Designing a minibinder against a GrpB family protein

The site on this GrpB family protein from Saccharophagus degradans poses a problem of mixed chemistry. Its helices present aromatic and aliphatic side chains interspersed with arginines and lysines, next to strands bearing histidines and charged groups. A binder has to cover the nonpolar surface while leaving those polar groups access to water or a partner.

Target sequence: MYLYPYNPLWKDYFALEEALLRQHISCDIEIFHVGSTAVDGLVAKNCIDILGVVQSISEFDMHAGPLPAVGYTNRGEYGIKGRRYFVGERIEPSYKIHLHVFEKGHAQIQRHRNFVALMRADPKRVQALNNFKRLLSEQFPHNKGAYQQAKAPFYTQLLG

Starting binder, 71 residues in four helices: QQISADELFEMLFELADGSGAAEPLEYLLEETFSGDPFNEEALYDFLYGILFDFLEDEDDDDEEFEFFFSQ

All structures and changes in binding here come from computation, and none is measured in the lab. Each step is compared with the reference, the best design up to that point.

Step 1. Alanine in place of Pro24 is predicted to enhance affinity for the target. The proline, in binder helix 2, lies against the target's Asn131, Phe132 and Leu135, whereas alanine touches only Phe132. Since contact shrinks, the benefit may come from the backbone, as alanine supplies the helical amide hydrogen that proline lacks. This variant becomes the reference.

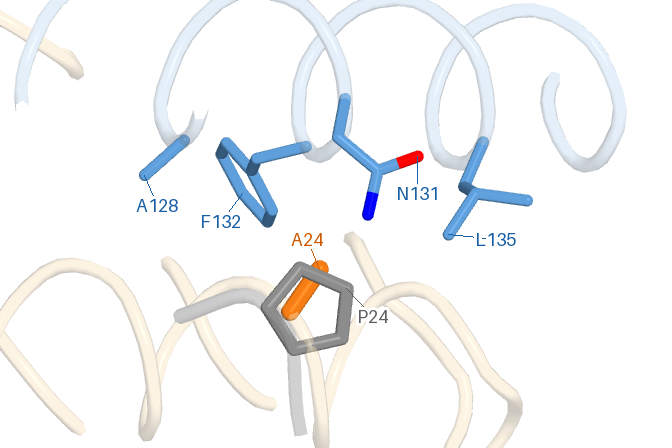
Alanine in place of Pro24, with the old side chain gray, the new one orange, and target Ala128, Asn131, Phe132 and Leu135 blue. Dashes in these pictures mark polar contacts in a single prediction; a bond that most other predictions lack is treated as absent in the text.

Step 2. My reading of the prediction is that glutamine in place of Phe68 leaves binding unchanged. Neither side chain at this helix 4 position keeps a steady hold on the target, which may be why exchanging a ring for an amide matters so little. Phe68 stays.

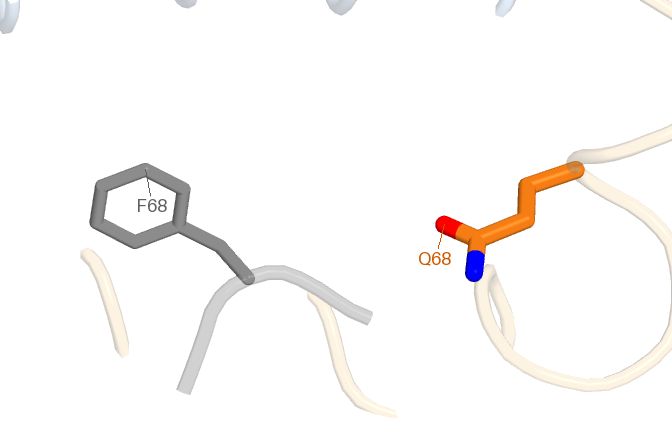
Glutamine in place of Phe68, with the old binder laid onto the new pose and no target residue near enough to draw.

Step 3. With aspartate in place of Glu56, predicted affinity stays level. The glutamate, in helix 3, forms a salt bridge with the target's Arg83 and a hydrogen bond to Tyr85, but also sits near the target's Asp49. The pose shifts, and the shorter aspartate only grazes target Tyr155. Relief from the like charge may offset the lost bonds. Glu56 is retained.

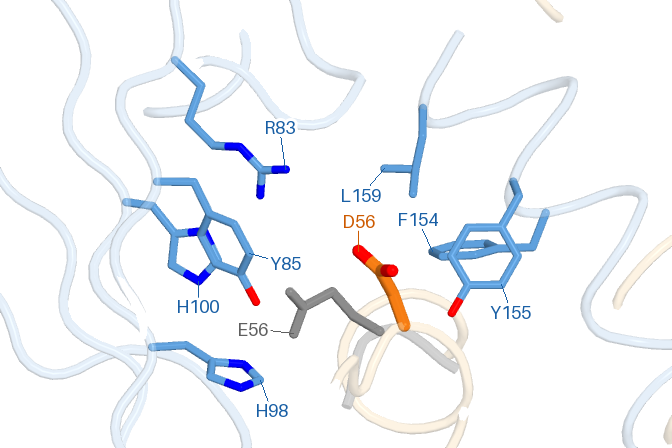
Aspartate in place of Glu56, with target Arg83, Tyr85, His98, His100 and Tyr155.

Step 4. Leucine in place of Phe67 is predicted to preserve affinity. Both are hydrophobic, and neither engages the target consistently from this spot in helix 4, so the interface seems indifferent to the choice. The reference stands.

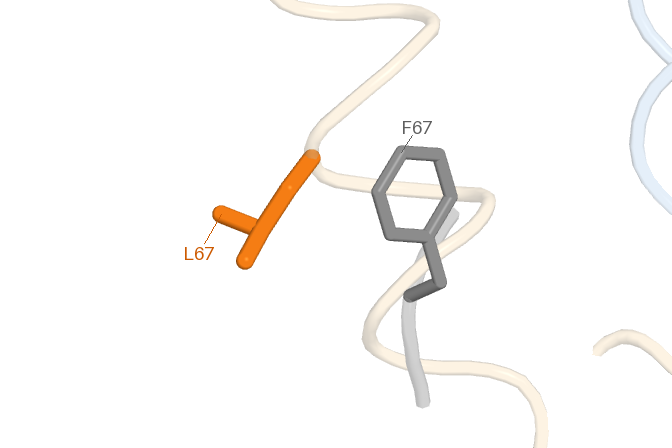
Leucine in place of Phe67, with the old binder laid onto the new pose and no target residue within drawing range.

Step 5. I expect glutamate in place of Gln2 to leave binding about the same. In the binder's N-terminal loop, a hydrogen bond to the target's Arg111 becomes a salt bridge. Charge pairs on a flexible terminus compete with water, which could explain the lack of gain. The replacement is not kept.

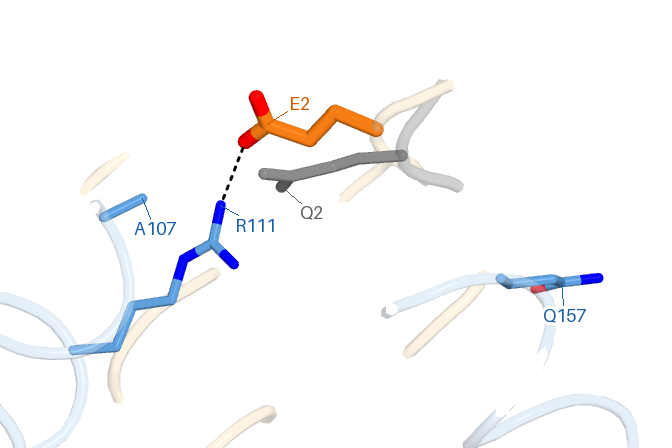
Glutamate in place of Gln2, with target Ala107, Arg111 and Gln157.

Step 6. For the variant with methionine in place of Leu15, computed affinity holds steady. From helix 1, leucine rests on the target's Ala146, Tyr147 and Ala150, and its backbone hydrogen-bonds to Asn143. Methionine keeps Tyr147 and reaches Leu136 instead of the others, apparently an even trade of nonpolar surface. Leu15 remains.

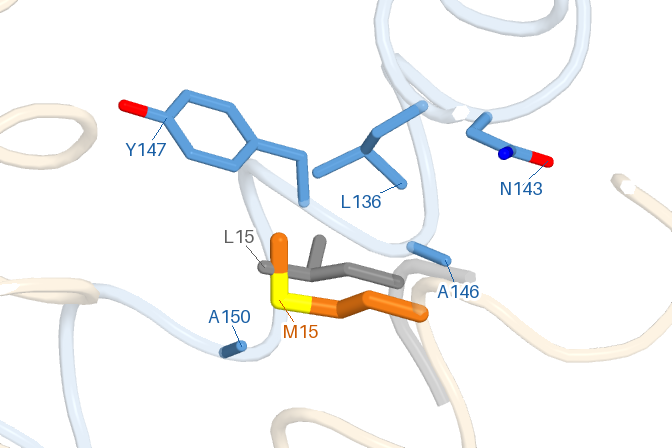
Methionine in place of Leu15, with target Leu136, Asn143, Ala146, Tyr147 and Ala150.

Step 7. Tyrosine in place of Asp45, phenylalanine in place of Leu51 and serine in place of Asp62 are together predicted to reduce affinity. Asp45, in helix 3, has a salt bridge to the target's Arg111 and a hydrogen bond to Asn114; tyrosine merely lies against these and Gln110. Phe51 adds target Ala150 to its contact with Phe154, while loop position 62 has no lasting partner either way. The pose also shifts. The lost charge pair is a plausible cause, but it is not isolated, and the set is dropped.

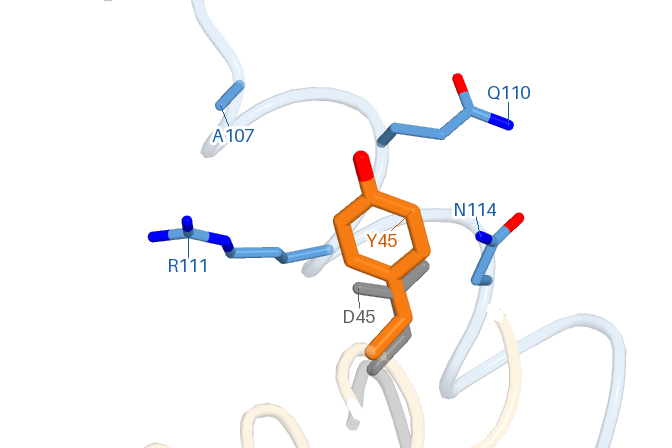
Tyrosine in place of Asp45, with target Ala107, Gln110, Arg111 and Asn114.

Step 8. As I read the model, isoleucine in place of Gly49 strengthens binding. The glycine, in helix 3, hardly reaches the target's Phe115, whereas isoleucine fits against Arg111, His112 and Phe115. It probably fills an empty space with nonpolar surface, and removing a glycine may also steady the helix. This variant is the new reference.

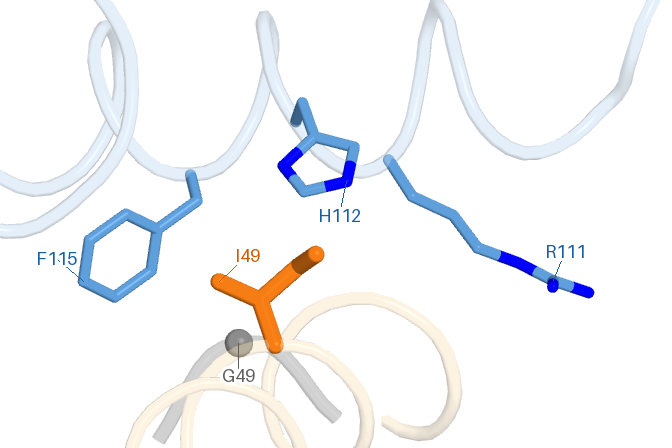
Isoleucine in place of Gly49, with target Arg111, His112 and Phe115.

Step 9. With glutamate in place of Asp60, modelled affinity is about the same. The aspartate, late in helix 3, only brushes the target's Tyr147, and glutamate finds no regular partner. The charge is conserved and the position looks peripheral. Asp60 stays.

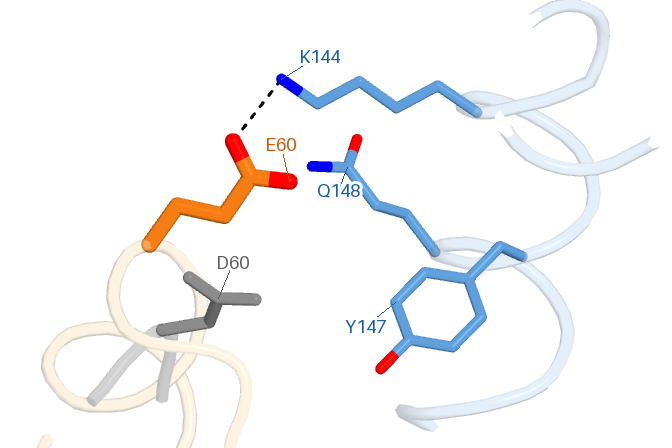
Glutamate in place of Asp60, with target Lys144, Tyr147 and Gln148.

Step 10. Isoleucine in place of Thr32 is predicted to reduce affinity. Both residues, in helix 2, contact the target's Leu118 and Arg125 and make a backbone hydrogen bond to Arg125. The contacts therefore do not explain the loss, though a small polar side chain may suit this charged neighbour better. Thr32 is kept.

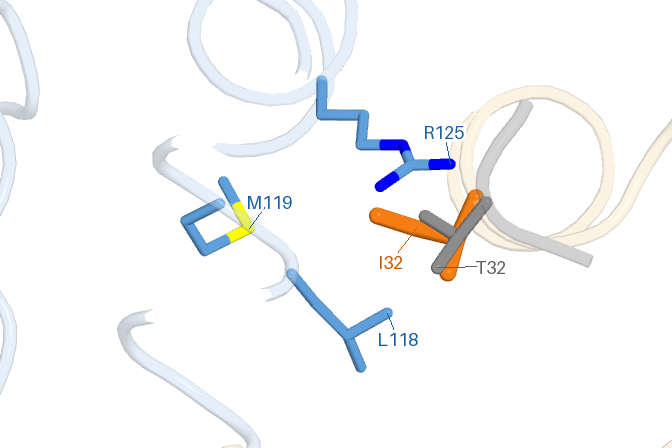
Isoleucine in place of Thr32, with target Leu118, Met119 and Arg125.

Step 11. I expect valine in place of Ala21, lysine in place of Leu25 and arginine in place of Asp61 to weaken binding greatly. In the reference, Ala21 and Leu25 of helix 2 cover the target's Phe132, Ala21 also meets Leu135, and Asp61 pairs with target Lys151. The variant has no reliable pose. Crowding, a charge beside the aromatic ring and repulsion from Lys151 are all possible causes. None of these replacements is kept.

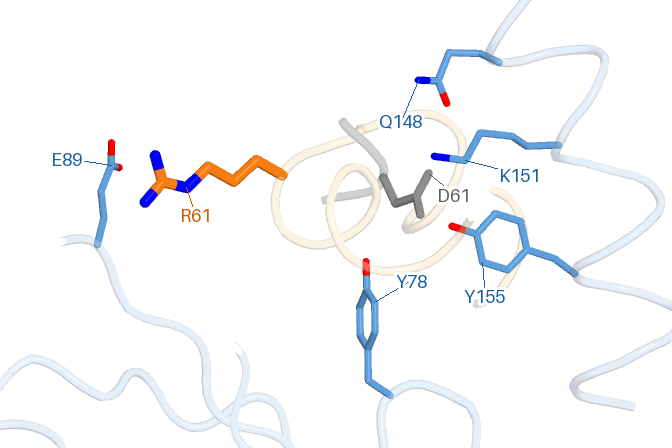
Arginine in place of Asp61, with the variant laid onto the earlier pose near target Tyr78, Gln148, Lys151 and Tyr155.

Step 12. With aspartate in place of Glu31, leucine in place of Phe33 and asparagine in place of Phe52, predicted affinity falls steeply. In the reference, Glu31 lies along the target's Lys124 and Arg125, Phe33 meets Leu118, and Phe52 nestles among Ile80, His100 and His112. The variant cannot be placed with confidence. Exchanging the Phe52 ring in helix 3 for a small amide is the most drastic change, but the effects cannot be separated. The reference stands.

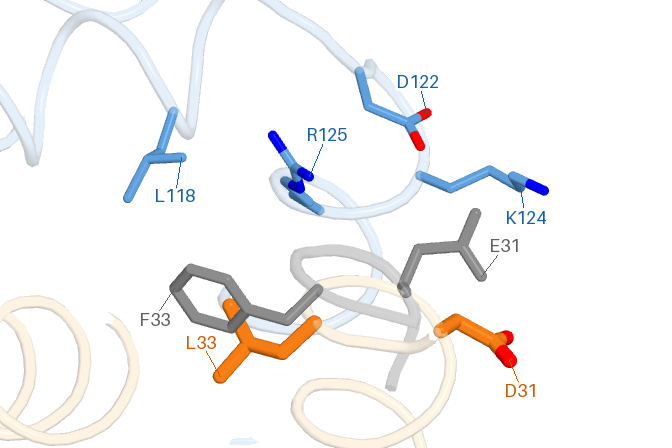
Aspartate in place of Glu31 and leucine in place of Phe33, with target Leu118, Asp122, Lys124 and Arg125.

Step 13. Leucine in place of Ser19, phenylalanine in place of Tyr48 and isoleucine in place of Phe54 are together predicted to enhance affinity. Serine, in helix 1, scarcely touches the target's Gln139, while leucine spans Leu136, Gln139, Asn143 and Tyr147. In helix 3, Phe48 gives up a hydrogen bond to target Gln108 and picks up Phe154. Ile54 keeps target Leu136 and Tyr147, adds Phe132, and lets go of Met1 and a backbone bond to Lys45. Fuller nonpolar packing may explain the gain, though no single replacement can be credited. All three enter the reference.

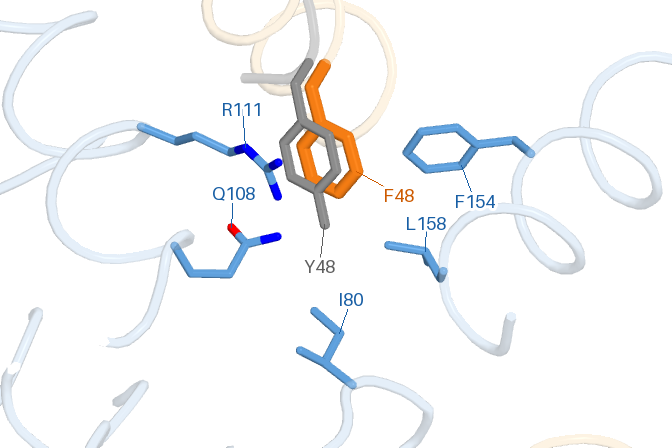
Phenylalanine in place of Tyr48, with target Ile80, Gln108, Arg111, Phe154 and Leu158.

Step 14. My reading of the prediction is that glycine in place of Phe46 weakens binding severely. The ring projects from helix 3 onto the target's Phe115 and Met119, and without it no dependable pose emerges. Glycine probably both leaves a hydrophobic cavity and loosens the helix. Phe46 is retained.

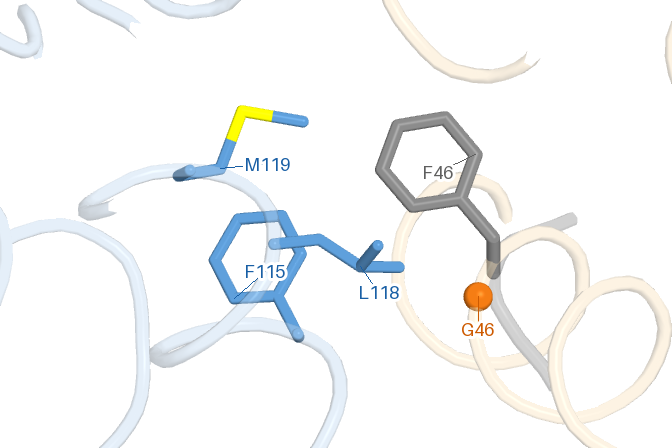
Glycine in place of Phe46, with target Phe115, Leu118 and Met119.

Step 15. With glutamate in place of Gln2, now on the updated reference, computed affinity stays level. Glutamine only skims the target's Arg111 and Gln157, and glutamate does not recover the salt bridge of step 5. This terminal position appears to contribute little, and Gln2 stays.

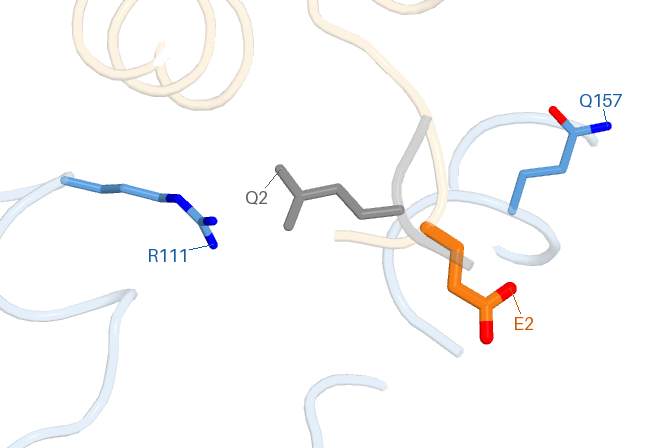
Glutamate in place of Gln2, with target Arg111 and Gln157.

Step 16. Leucine in place of Ala21, aspartate in place of Glu31 and glutamate in place of Asp59 are together predicted to reduce affinity. Leu21 leaves the target's Phe132 and lies on Leu135, Leu136 and Gln139. Asp31 keeps target Ala128 but loses Lys124, and is no longer close to the like-charged Asp122. Glu59 gains a hydrogen bond to target Tyr78. Packing around Phe132 rearranges, which may matter, but this step cannot assign the loss. The set is discarded.

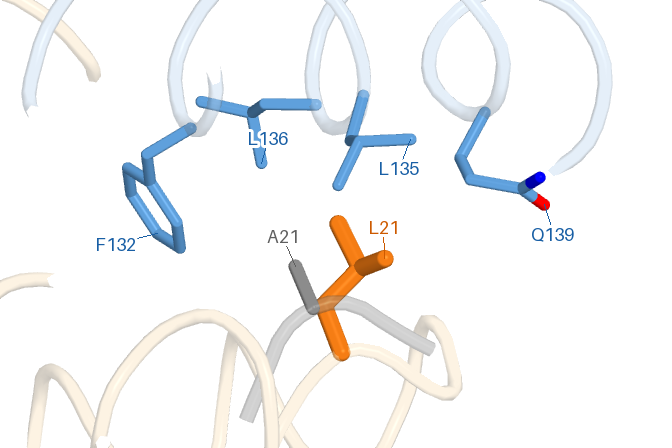
Leucine in place of Ala21, with target Phe132, Leu135, Leu136 and Gln139.

Step 17. I expect glutamate in place of Gln2, tyrosine in place of Phe48 and tyrosine in place of Phe69 to leave binding unchanged. Glu2 again has no stable partner. Tyr48 regains the hydrogen bond to the target's Gln108 and loses Phe154, while Tyr69, in helix 4, comes away from target Tyr78, Gly79 and Tyr155. Barring compensation, either ring serves at 48, which hints that the gain in step 13 owes more to positions 19 and 54. The reference is unaltered.

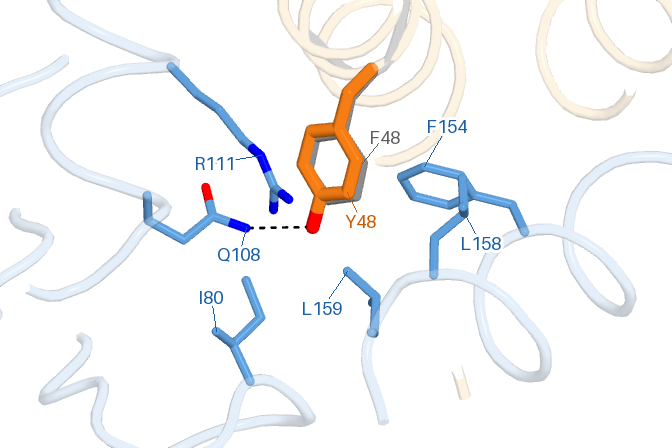
Tyrosine in place of Phe48, with target Gln108, Arg111, Phe154 and Leu158.

Step 18. For the variant with phenylalanine in place of Leu51, predicted affinity holds level. The ring keeps the target's Phe154 and adds Ala150, but the binder's neighbouring Leu55 loses Ala150, so contact seems only to change hands. This points toward the other replacements as the trouble in step 7, although the reference has since changed. Leu51 remains.

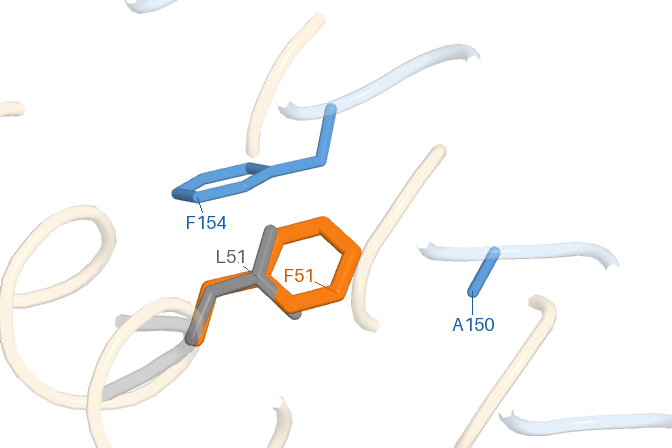
Phenylalanine in place of Leu51, with target Ala150 and Phe154.

Step 19. Leucine in place of Ala21, on its own, is predicted to reduce affinity. Alanine sits against the target's Phe132 and Leu135, whereas leucine meets Leu135 and Leu136. The binder's Ala24 and Ile54 also lose Phe132, although Leu28 gains it. Extra bulk probably disturbs the close fit of helix 2, an inference consistent with steps 11 and 16. Ala21 stays.

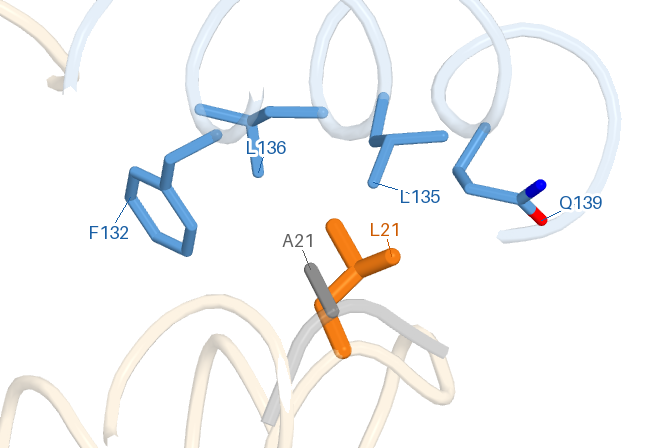
Leucine in place of Ala21 as a single replacement, with target Phe132, Leu135, Leu136 and Gln139.

The best design overall is the reference from step 13, which carries Leu19, Ala24, Phe48, Ile49 and Ile54. It is predicted to bind far better than the start, with a confidently modelled interface.

Final binder: QQISADELFEMLFELADGLGAAEALEYLLEETFSGDPFNEEALYDFLFIILFDILEDEDDDDEEFEFFFSQ

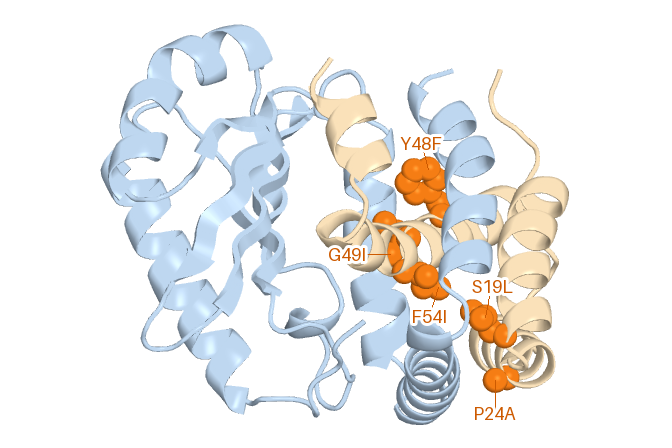
The whole final complex, with the target pale blue, the binder pale orange and side chains that differ from the start as orange spheres.

The predictions favor a binder built around a hydrophobic helix 3. Its clearest needs are a large nonpolar side chain at 46, where phenylalanine covers the target's Phe115 and Met119, and one such as isoleucine at 49, against target Arg111, His112 and Phe115. Position 48 appears to accept phenylalanine or tyrosine, and 51 takes leucine or phenylalanine against target Phe154. Leu19 and Ile54 around target Leu136 and Tyr147 are supported as part of a group, and small alanines are favored at 21 and 24 over target Phe132.

The predictions argue against glycine at 46, proline at 24, leucine at 21 and isoleucine for Thr32. The binder's Leu25, Phe33, Asp45, Phe52 and Asp61 are prudent to keep, though they are changed only in combinations. Adjusting the acids at 56 and 60, adding one at 2, or altering helix 4 at 67 and 68 brings no predicted gain.